# Antibody Fv design against a Pseudonocardia DUF222 domain-containing protein

The binder covers a patch of the Pseudonocardia DUF222 domain-containing protein formed by an N-terminal helix and the loops and short helical stretches that follow. This surface mixes arginines and acidic residues with a few hydrophobic side chains.

Target sequence: MYLSTEQARALELLDGRDARVDQLRAPVARQLHDRGLIDADGAVTAAGAVVVEVIYAQRFADGVAEMKARIRHHRLGRPGG

Starting Fv: VH: QVQLQESGPGLVKPSETLSLTCTVSGFSVSSYANHWVRQAPGKGLEWLGVIGKDGSTIYNTPFTSRLTISVDTSKNQFSLKLSSVTAADTAVYYCARENDESIDHWGQGTLVTVSS VL: EIVLTQSPDFQSVTPKEKVTITCRASQSIAKSLHWYQQKPDQSPKLLIKHASTLESGIPSRFSGSGSGTDFTLTINSLEAEDAATYYCQQDLLAPYTFGQGTKLEIK

This is the structural model for those sequences.
């Protein structure tokens, strides 16, 4: 089951208490609820919390991959290096 | 053919209530979320609020105590009321439709001047 | 509240040149960023939705890119009719906000 980037960001913000569900566009909130990631009151469920952990893990992995690519670029692109 | 048209008085006295109606055609007002946005002369766009398909509303923070957005499905209209106006509320007011999670159609705009 | 900062505020451009306008969000808004064109004395018009999706009826010389905090509107061969003010807008979180605008003029 895939989340859009908007849905993933919204779930992260709800989990962190950085947003309230009533600040979200209704279709986004409904999609998170229908997928069992938030309850009727907009609180993140146990399933939602696991998805947030996956989001953080993927962001960390992407950051590591990007840093490795930048290091390789600098090494290959350095004159006289 | 999707159309939105603002109507209402162009001149409002300070401390009174600004009242506008958006008449829509080519769609049912209750099938989309609908927005009010304003633009002071020579300035940028300012979002005022939205009314959703279910009649729920969200207002921009400075307006929460003064703004009411409502819908009349039988007339295919939605409305704006802004109480206790001052000169700072002088602007062109736009109504707009949300489709596919973005604003895709705007009314022509109506200038409202707040003056004694 | 999510602040959108556009750059530049103003640009005078020769026809046929490539134009780039940027919008930076104060926090990640994923792809919940839309671009509007407003010609003098006219209503805004949707150009690009969801950061990069071209609205039906908009010329293909317009494109959008970005995700997160940094977004770009590109016009790949400016035409005289493109003289307008351009606004980015976010709708991830209420209150929804617009950038301050970028005015393009033709040299």
């Amino acid at each position: 089951m895939y989340l859009s980037t908007e849905q993933a960001r919204a779930l992260e913000l709800l989990d962190g208490r950085d947003a309230r569900v009533d600040q979200l566009r209704a279709p986004v909130a409904r999609q998170l609820h229908d997928r069992g990631l938030i309850d009727a009151d907009g609180a993140v469920t146990a399933a939602g919390a696991v998805v947030v952990e996956v989001i953080y893990a993927q962001r960390f992995a992407d950051g590591v991959a990007e840093m490795k690519a930048r290091i390789r670029h600098h090494r290959l692109g350095r004159p006289g290096g | 053919q999707v159309q939105l048209q603002e109507s209402g008085p162009g001149l409002v006295k300070p401390s009174e209530t600004l009242s506008l109606t958006c008449t829509v055609s080519g769609f049912s007002v209750s099938s989309y979320a609908n927005h009010w946005v304003r633009q002071a002369p020579g300035k940028g766009l300012e979002w005022l609020g939205v009314i959703g398909k279910d009649g729920s509303t969200i207002y921009n923070t400075p307006f929460t105590s003064r703004l009411t957005i409502s819908v009349d499905t039988s007339k295919n209209q939605f409305s704006l009321k802004l109480s206790s106006v001052t000169a700072a509320d002088t602007a062109v007011y736009y109504c707009a439709r949300e489709n596919d999670e973005s604003i895709d159609h705007w009314g022509q705009g109506t200038l409202v001047t707040v003056s004694s | 509240e999510i602040v959108l900062t556009q750059s530049p505020d103003f640009q005078s451009v020769t026809p046929k040149e490539k134009v780039t306008i940027t919008c930076r969000a104060s926090q990640s808004i994923a792809k919940s960023l839309h671009w509007y064109q407003q010609k003098p004395d006219q209503s805004p018009k949707l150009l690009i939705k969801h950061a990069s999706t071209l609205e039906s009826g908009i010329p293909s010389r317009f494109s959008g890119s970005g995700s997160g905090t940094d977004f770009t509107l590109t016009i790949n061969s400016l035409e005289a009719e493109d003289a307008a003010t351009y606004y980015c807008q976010q709708d991830l979180l209420a209150p929804y906000t617009f950038g301050q605008g970028t005015k393009l003029e033709i040299k």

Numbering is sequential along each chain. Binder residues are marked heavy or light. Structures and binding outcomes alike are computer predictions, not measurements.

At the start, CDR-L1 lies along target T5, E6 and R9, while CDR-L3 reaches across to target L13, A19, Q23 and R25. CDR-H3 also meets target R25.

## The light chain along the N-terminal helix

The first variant changes K to D at light position 31, in CDR-L1, where the lysine only grazes target T5. For this variant, the predicted strength of binding grows, and it becomes the current lead. The aspartate hydrogen bonds to target T5, and light L92 gains contact with target R9. A short acceptor probably suits the threonine hydroxyl better than a long, flexible lysine does.

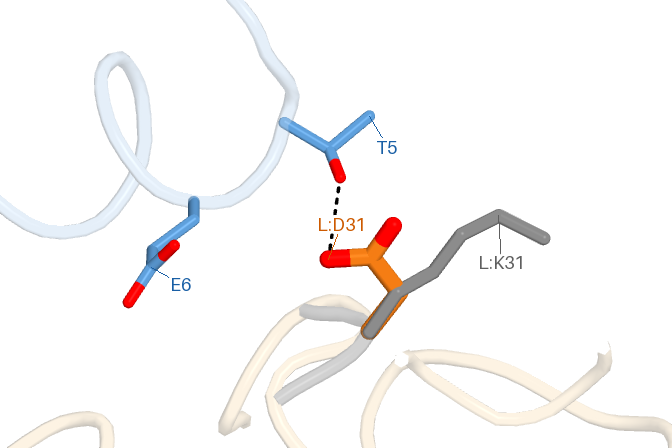
K to D at light position 31 beside target T5 and E6, with the old side chain gray, the new one orange and target residues blue. Here and below, any dashes link polar atoms that lie close in one sampled model; only those that persist from model to model count as bonds in the text.

Light L92, in CDR-L3, rests against target R9 and L13. Following a change of L to F here, the target is expected to be bound worse than by the current lead. The ring touches target E6, R9, A10 and L13, but heavy E98 loses its salt bridge to target R25, and light A30 loses contact with target R9. Accommodating the ring may cost more than its extra packing returns.

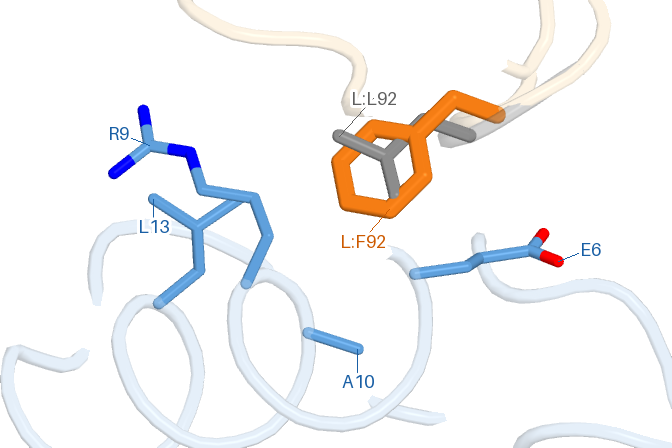
L to F at light position 92, with target E6, R9, A10 and L13.

## Around the target segment from A19 to R25

The next change is I to Y at heavy position 58, in CDR-H2, where the isoleucine just brushes target D22 and L24. Relative to the current lead, it greatly strengthens the modelled association and is carried forward. The tyrosine hydrogen bonds to target R20 and lies against D22 and Q23. Its ring likely supplies a broad contact while placing the hydroxyl within reach of the arginine.

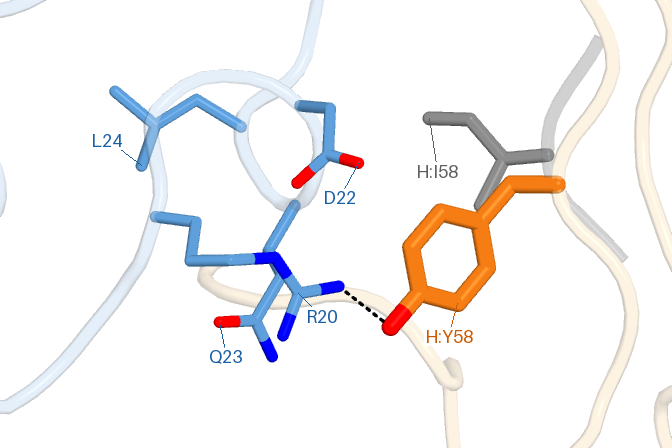
I to Y at heavy position 58, with target R20, D22, Q23 and L24.

Light Y96, in CDR-L3, makes only marginal contact with target R25. The predicted outcome of Y to W here is a loss of binding. The tryptophan does pack against target R25, so closer contact alone is not enough. The larger ring may fit less well where the heavy and light chains meet.

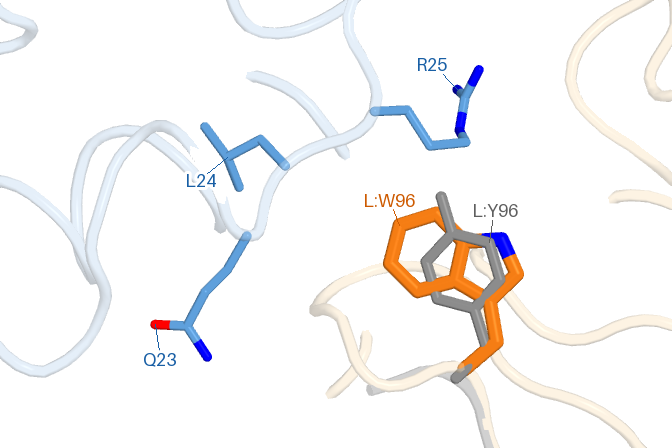
Y to W at light position 96, with target Q23, L24 and R25.

Another variant changes Y to L at light position 96, again replacing the ring beside target R25. For this variant, the computed strength of binding shrinks sharply. No reliable bound arrangement emerges, so any reason is tentative, but the tyrosine may shape this site in a way leucine cannot.

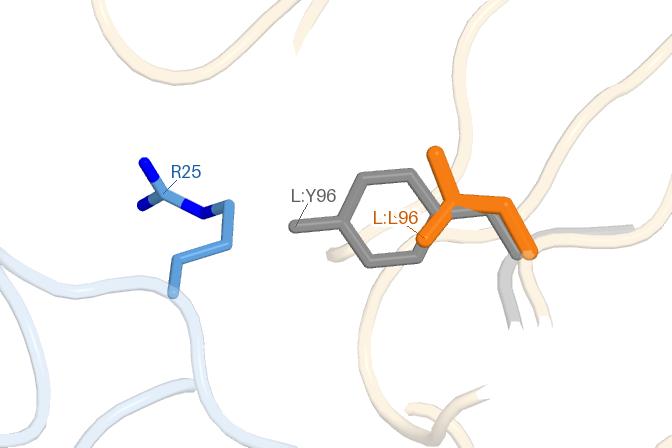
Y to L at light position 96, laid onto the earlier design's pose, with target R25.

Light D91 forms a salt bridge with target R25, while also sitting near the like-charged target E6. Following D to Q at this position, the target is predicted to be bound far worse than by the current lead. The binder can no longer be placed with confidence. Pairing with the arginine probably matters more than relieving repulsion from the glutamate.

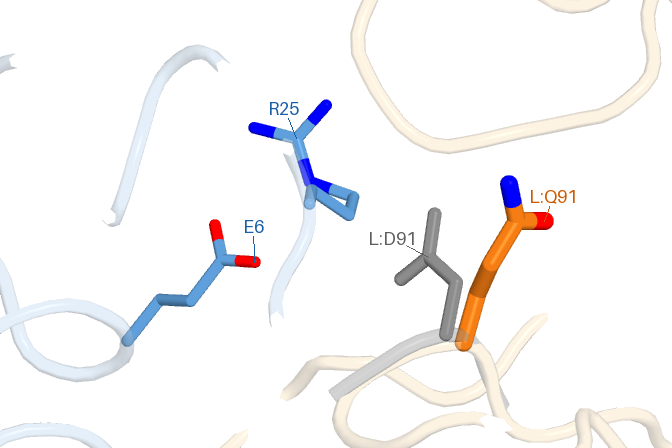
D to Q at light position 91, with target E6 and R25.

Light L93 sits on the hydrophobic patch of target L13 and A19. Relative to the current lead, L to I here greatly weakens the predicted association. The isoleucine only skims target L13, A19 and Q23, and the binder shifts. Branching closer to the backbone seems to spoil the fit, although size and hydrophobicity hardly differ.

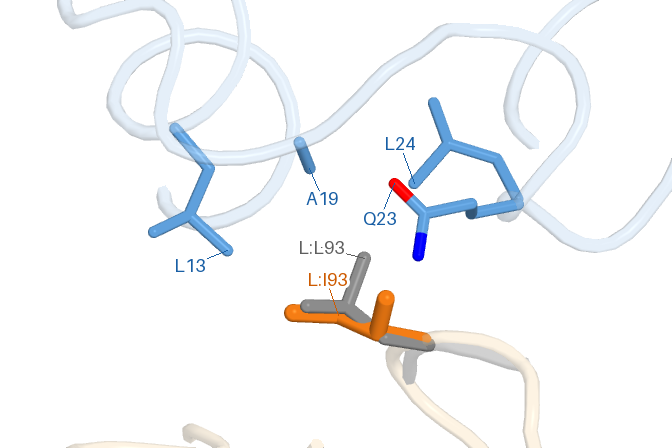
L to I at light position 93, with target L13, A19, Q23 and L24.

Heavy Y58 hydrogen bonds to target R20 and covers D22 and Q23. The modelled outcome of Y to H here is a large loss of binding. Histidine touches target D22 and bonds to its backbone, but gives up R20 and Q23. Like the original isoleucine, it appears too short to span the site.

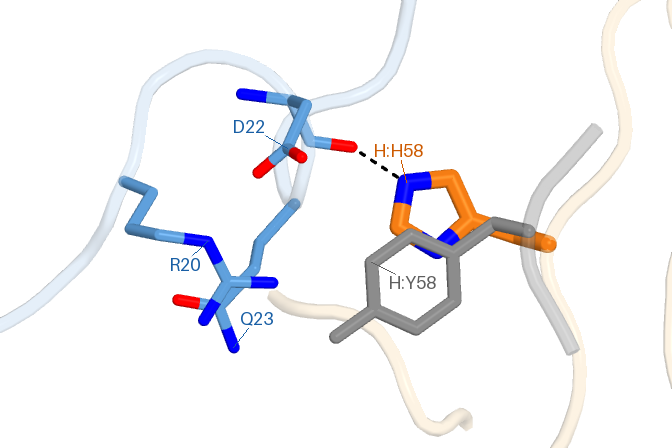
Y to H at heavy position 58, with target R20, D22 and Q23.

## Around target T5, E6 and R25

A further variant changes S to N at light position 32, whose serine hydrogen bonds to target E6. For this variant, the expected strength of binding shrinks greatly. Asparagine keeps that bond and adds packing, but light A30 loses contact with target R9, and light D31 its bond to target T5. At target R25, a salt bridge from heavy E101 appears and a backbone bond from heavy D100 disappears. The extra bulk plausibly displaces its neighbours.

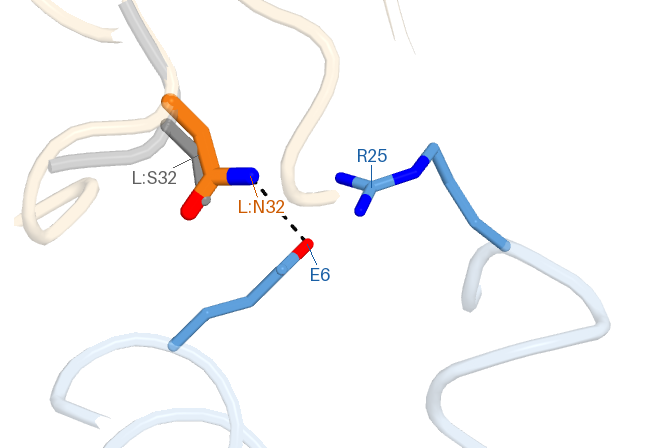
S to N at light position 32, with target E6 and R25.

Next comes Y to K at light position 96, where the tyrosine lies at the edge of target R25. Following this change, the target is expected to be bound far worse than by the current lead. The bound geometry is uncertain. Losing the ring may be enough to explain this, and a positive charge near the arginine could add repulsion.

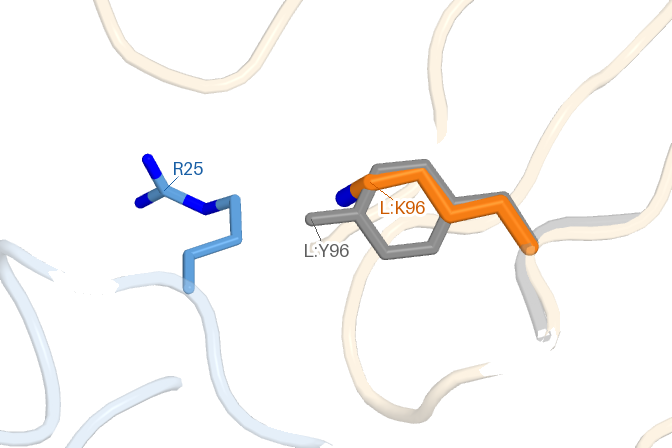
Y to K at light position 96, laid onto the earlier design's pose, with target R25.

One variant combines N to L at heavy position 34 with A to G at light position 30. The asparagine has no consistent target contact, while the alanine nestles against target T5 and R9. Relative to the current lead, the pair weakens the computed association. The leucine makes no stable contact either, glycine scarcely reaches target T5 and R9, and light D31 loses its bond to T5. The missing methyl group may loosen CDR-L1, but neither change is tested alone.

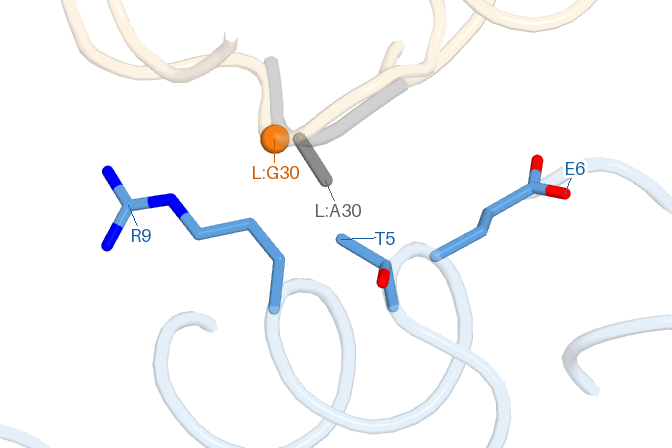
A to G at light position 30, with target T5, E6 and R9.

Changing Y to T at light position 96 replaces the ring that grazes target R25 with a small polar side chain. The predicted outcome is a large loss of binding, with no dependable placement on the target. Since tryptophan costs less than leucine, lysine or threonine, an aromatic ring seems important here, though the tyrosine's sparse contacts do not explain why.

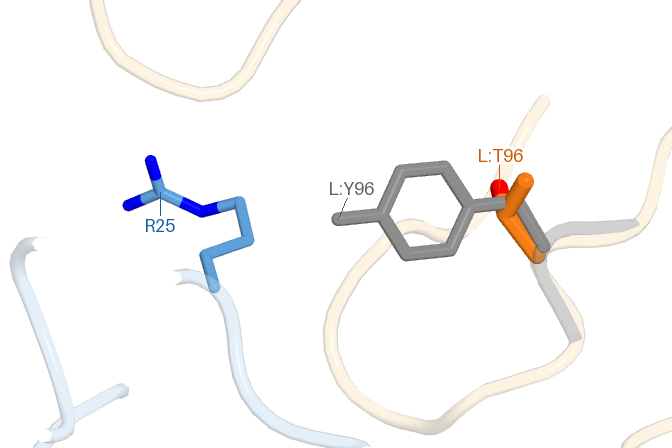
Y to T at light position 96, laid onto the earlier design's pose, with target R25.

Another variant pairs A to G at light position 30 with D to K at light position 31. The alanine touches target T5 and R9, and the aspartate hydrogen bonds to T5. For this pair, the modelled strength of binding shrinks steeply, and the contacts cannot be assigned reliably. The result fits the earlier preference for aspartate over lysine, although the share of each change is unknown.

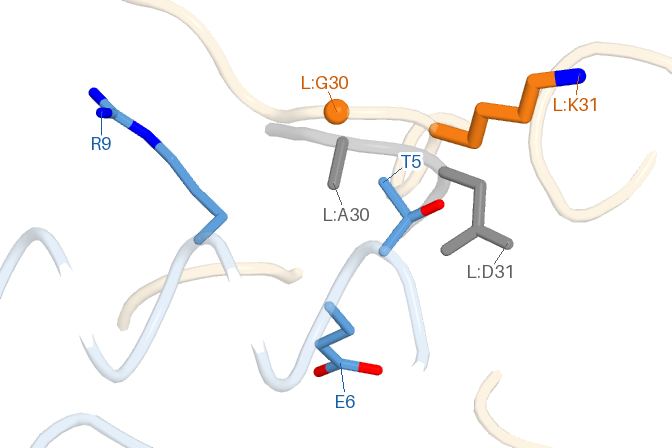
A to G at light position 30 and D to K at light position 31, with target T5, E6 and R9.

A to L at light position 30 enlarges the side chain that sits against target T5 and R9. Following this change, the target is predicted to be bound far worse than by the current lead. No convincing complex emerges. There is probably too little room for leucine against the helix.

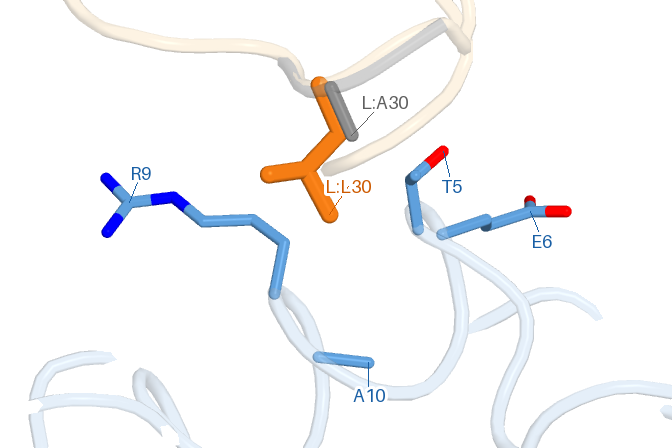
A to L at light position 30, laid onto the earlier design's pose, with target T5, E6, R9 and A10.

## CDR-H2 and CDR-L3 near target Q23

D to S at heavy position 54 comes together with A to K at light position 94. The aspartate makes no lasting target contact, while the alanine lies against target Q23 and holds it through backbone hydrogen bonds. Relative to the current lead, the pair greatly strengthens the predicted association, and both changes are kept.

The lysine preserves the contacts with target Q23 and adds a hydrogen bond to the backbone of target L24. The serine has no regular contact, and heavy E98 loses its salt bridge to target R25. The lysine's reach is a plausible source of the gain, but an indirect contribution from the serine cannot be excluded.

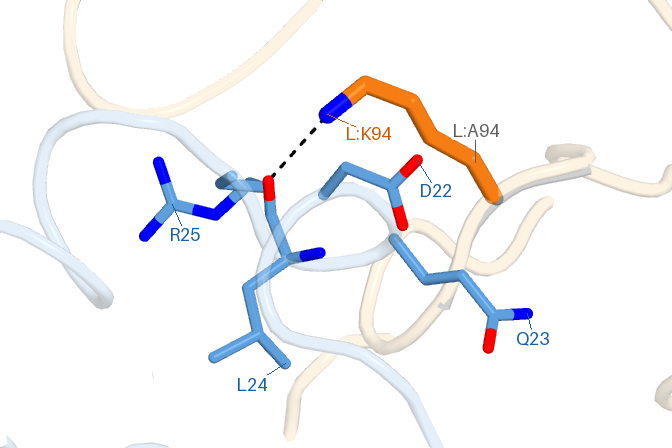
A to K at light position 94, with target D22, Q23, L24 and R25.

## The whole interface

The best design overall carries light D31 and K94 with heavy S54 and Y58, and is predicted to bind far better than the starting Fv.

Final Fv: VH: QVQLQESGPGLVKPSETLSLTCTVSGFSVSSYANHWVRQAPGKGLEWLGVIGKSGSTYYNTPFTSRLTISVDTSKNQFSLKLSSVTAADTAVYYCARENDESIDHWGQGTLVTVSS VL: EIVLTQSPDFQSVTPKEKVTITCRASQSIADSLHWYQQKPDQSPKLLIKHASTLESGIPSRFSGSGSGTDFTLTINSLEAEDAATYYCQQDLLKPYTFGQGTKLEIK

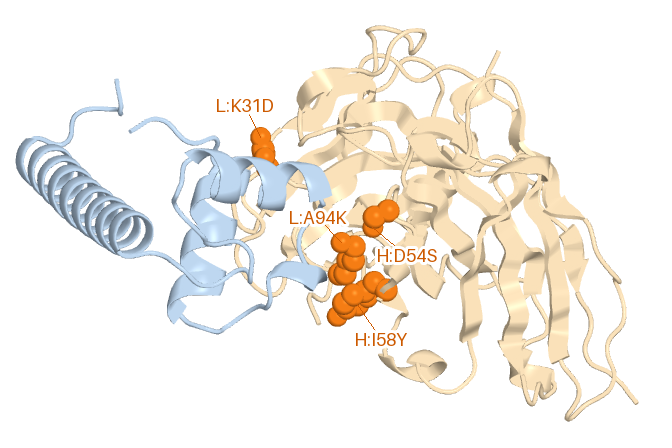
The final complex, with the target pale blue, the binder pale orange and side chains that differ from the start as orange spheres.

Along the target's N-terminal helix, the predictions favor compact side chains: light A30 against T5 and R9, light D31 bonding to T5, and light S32 bonding to E6. Leucines at light positions 92 and 93 cover target R9, L13 and A19.

On the following segment, they favor heavy Y58 reaching target R20, light D91 pairing with target R25, and tyrosine at light position 96 beside that arginine. Light K94, which holds target Q23 and the L24 backbone, is favored in combination with heavy S54.

The predictions argue against extra bulk at light positions 30, 32 and 92, branching near the backbone at light 93, a neutral replacement at light 91, a shorter side chain at heavy 58, and loss of the aromatic ring at light 96.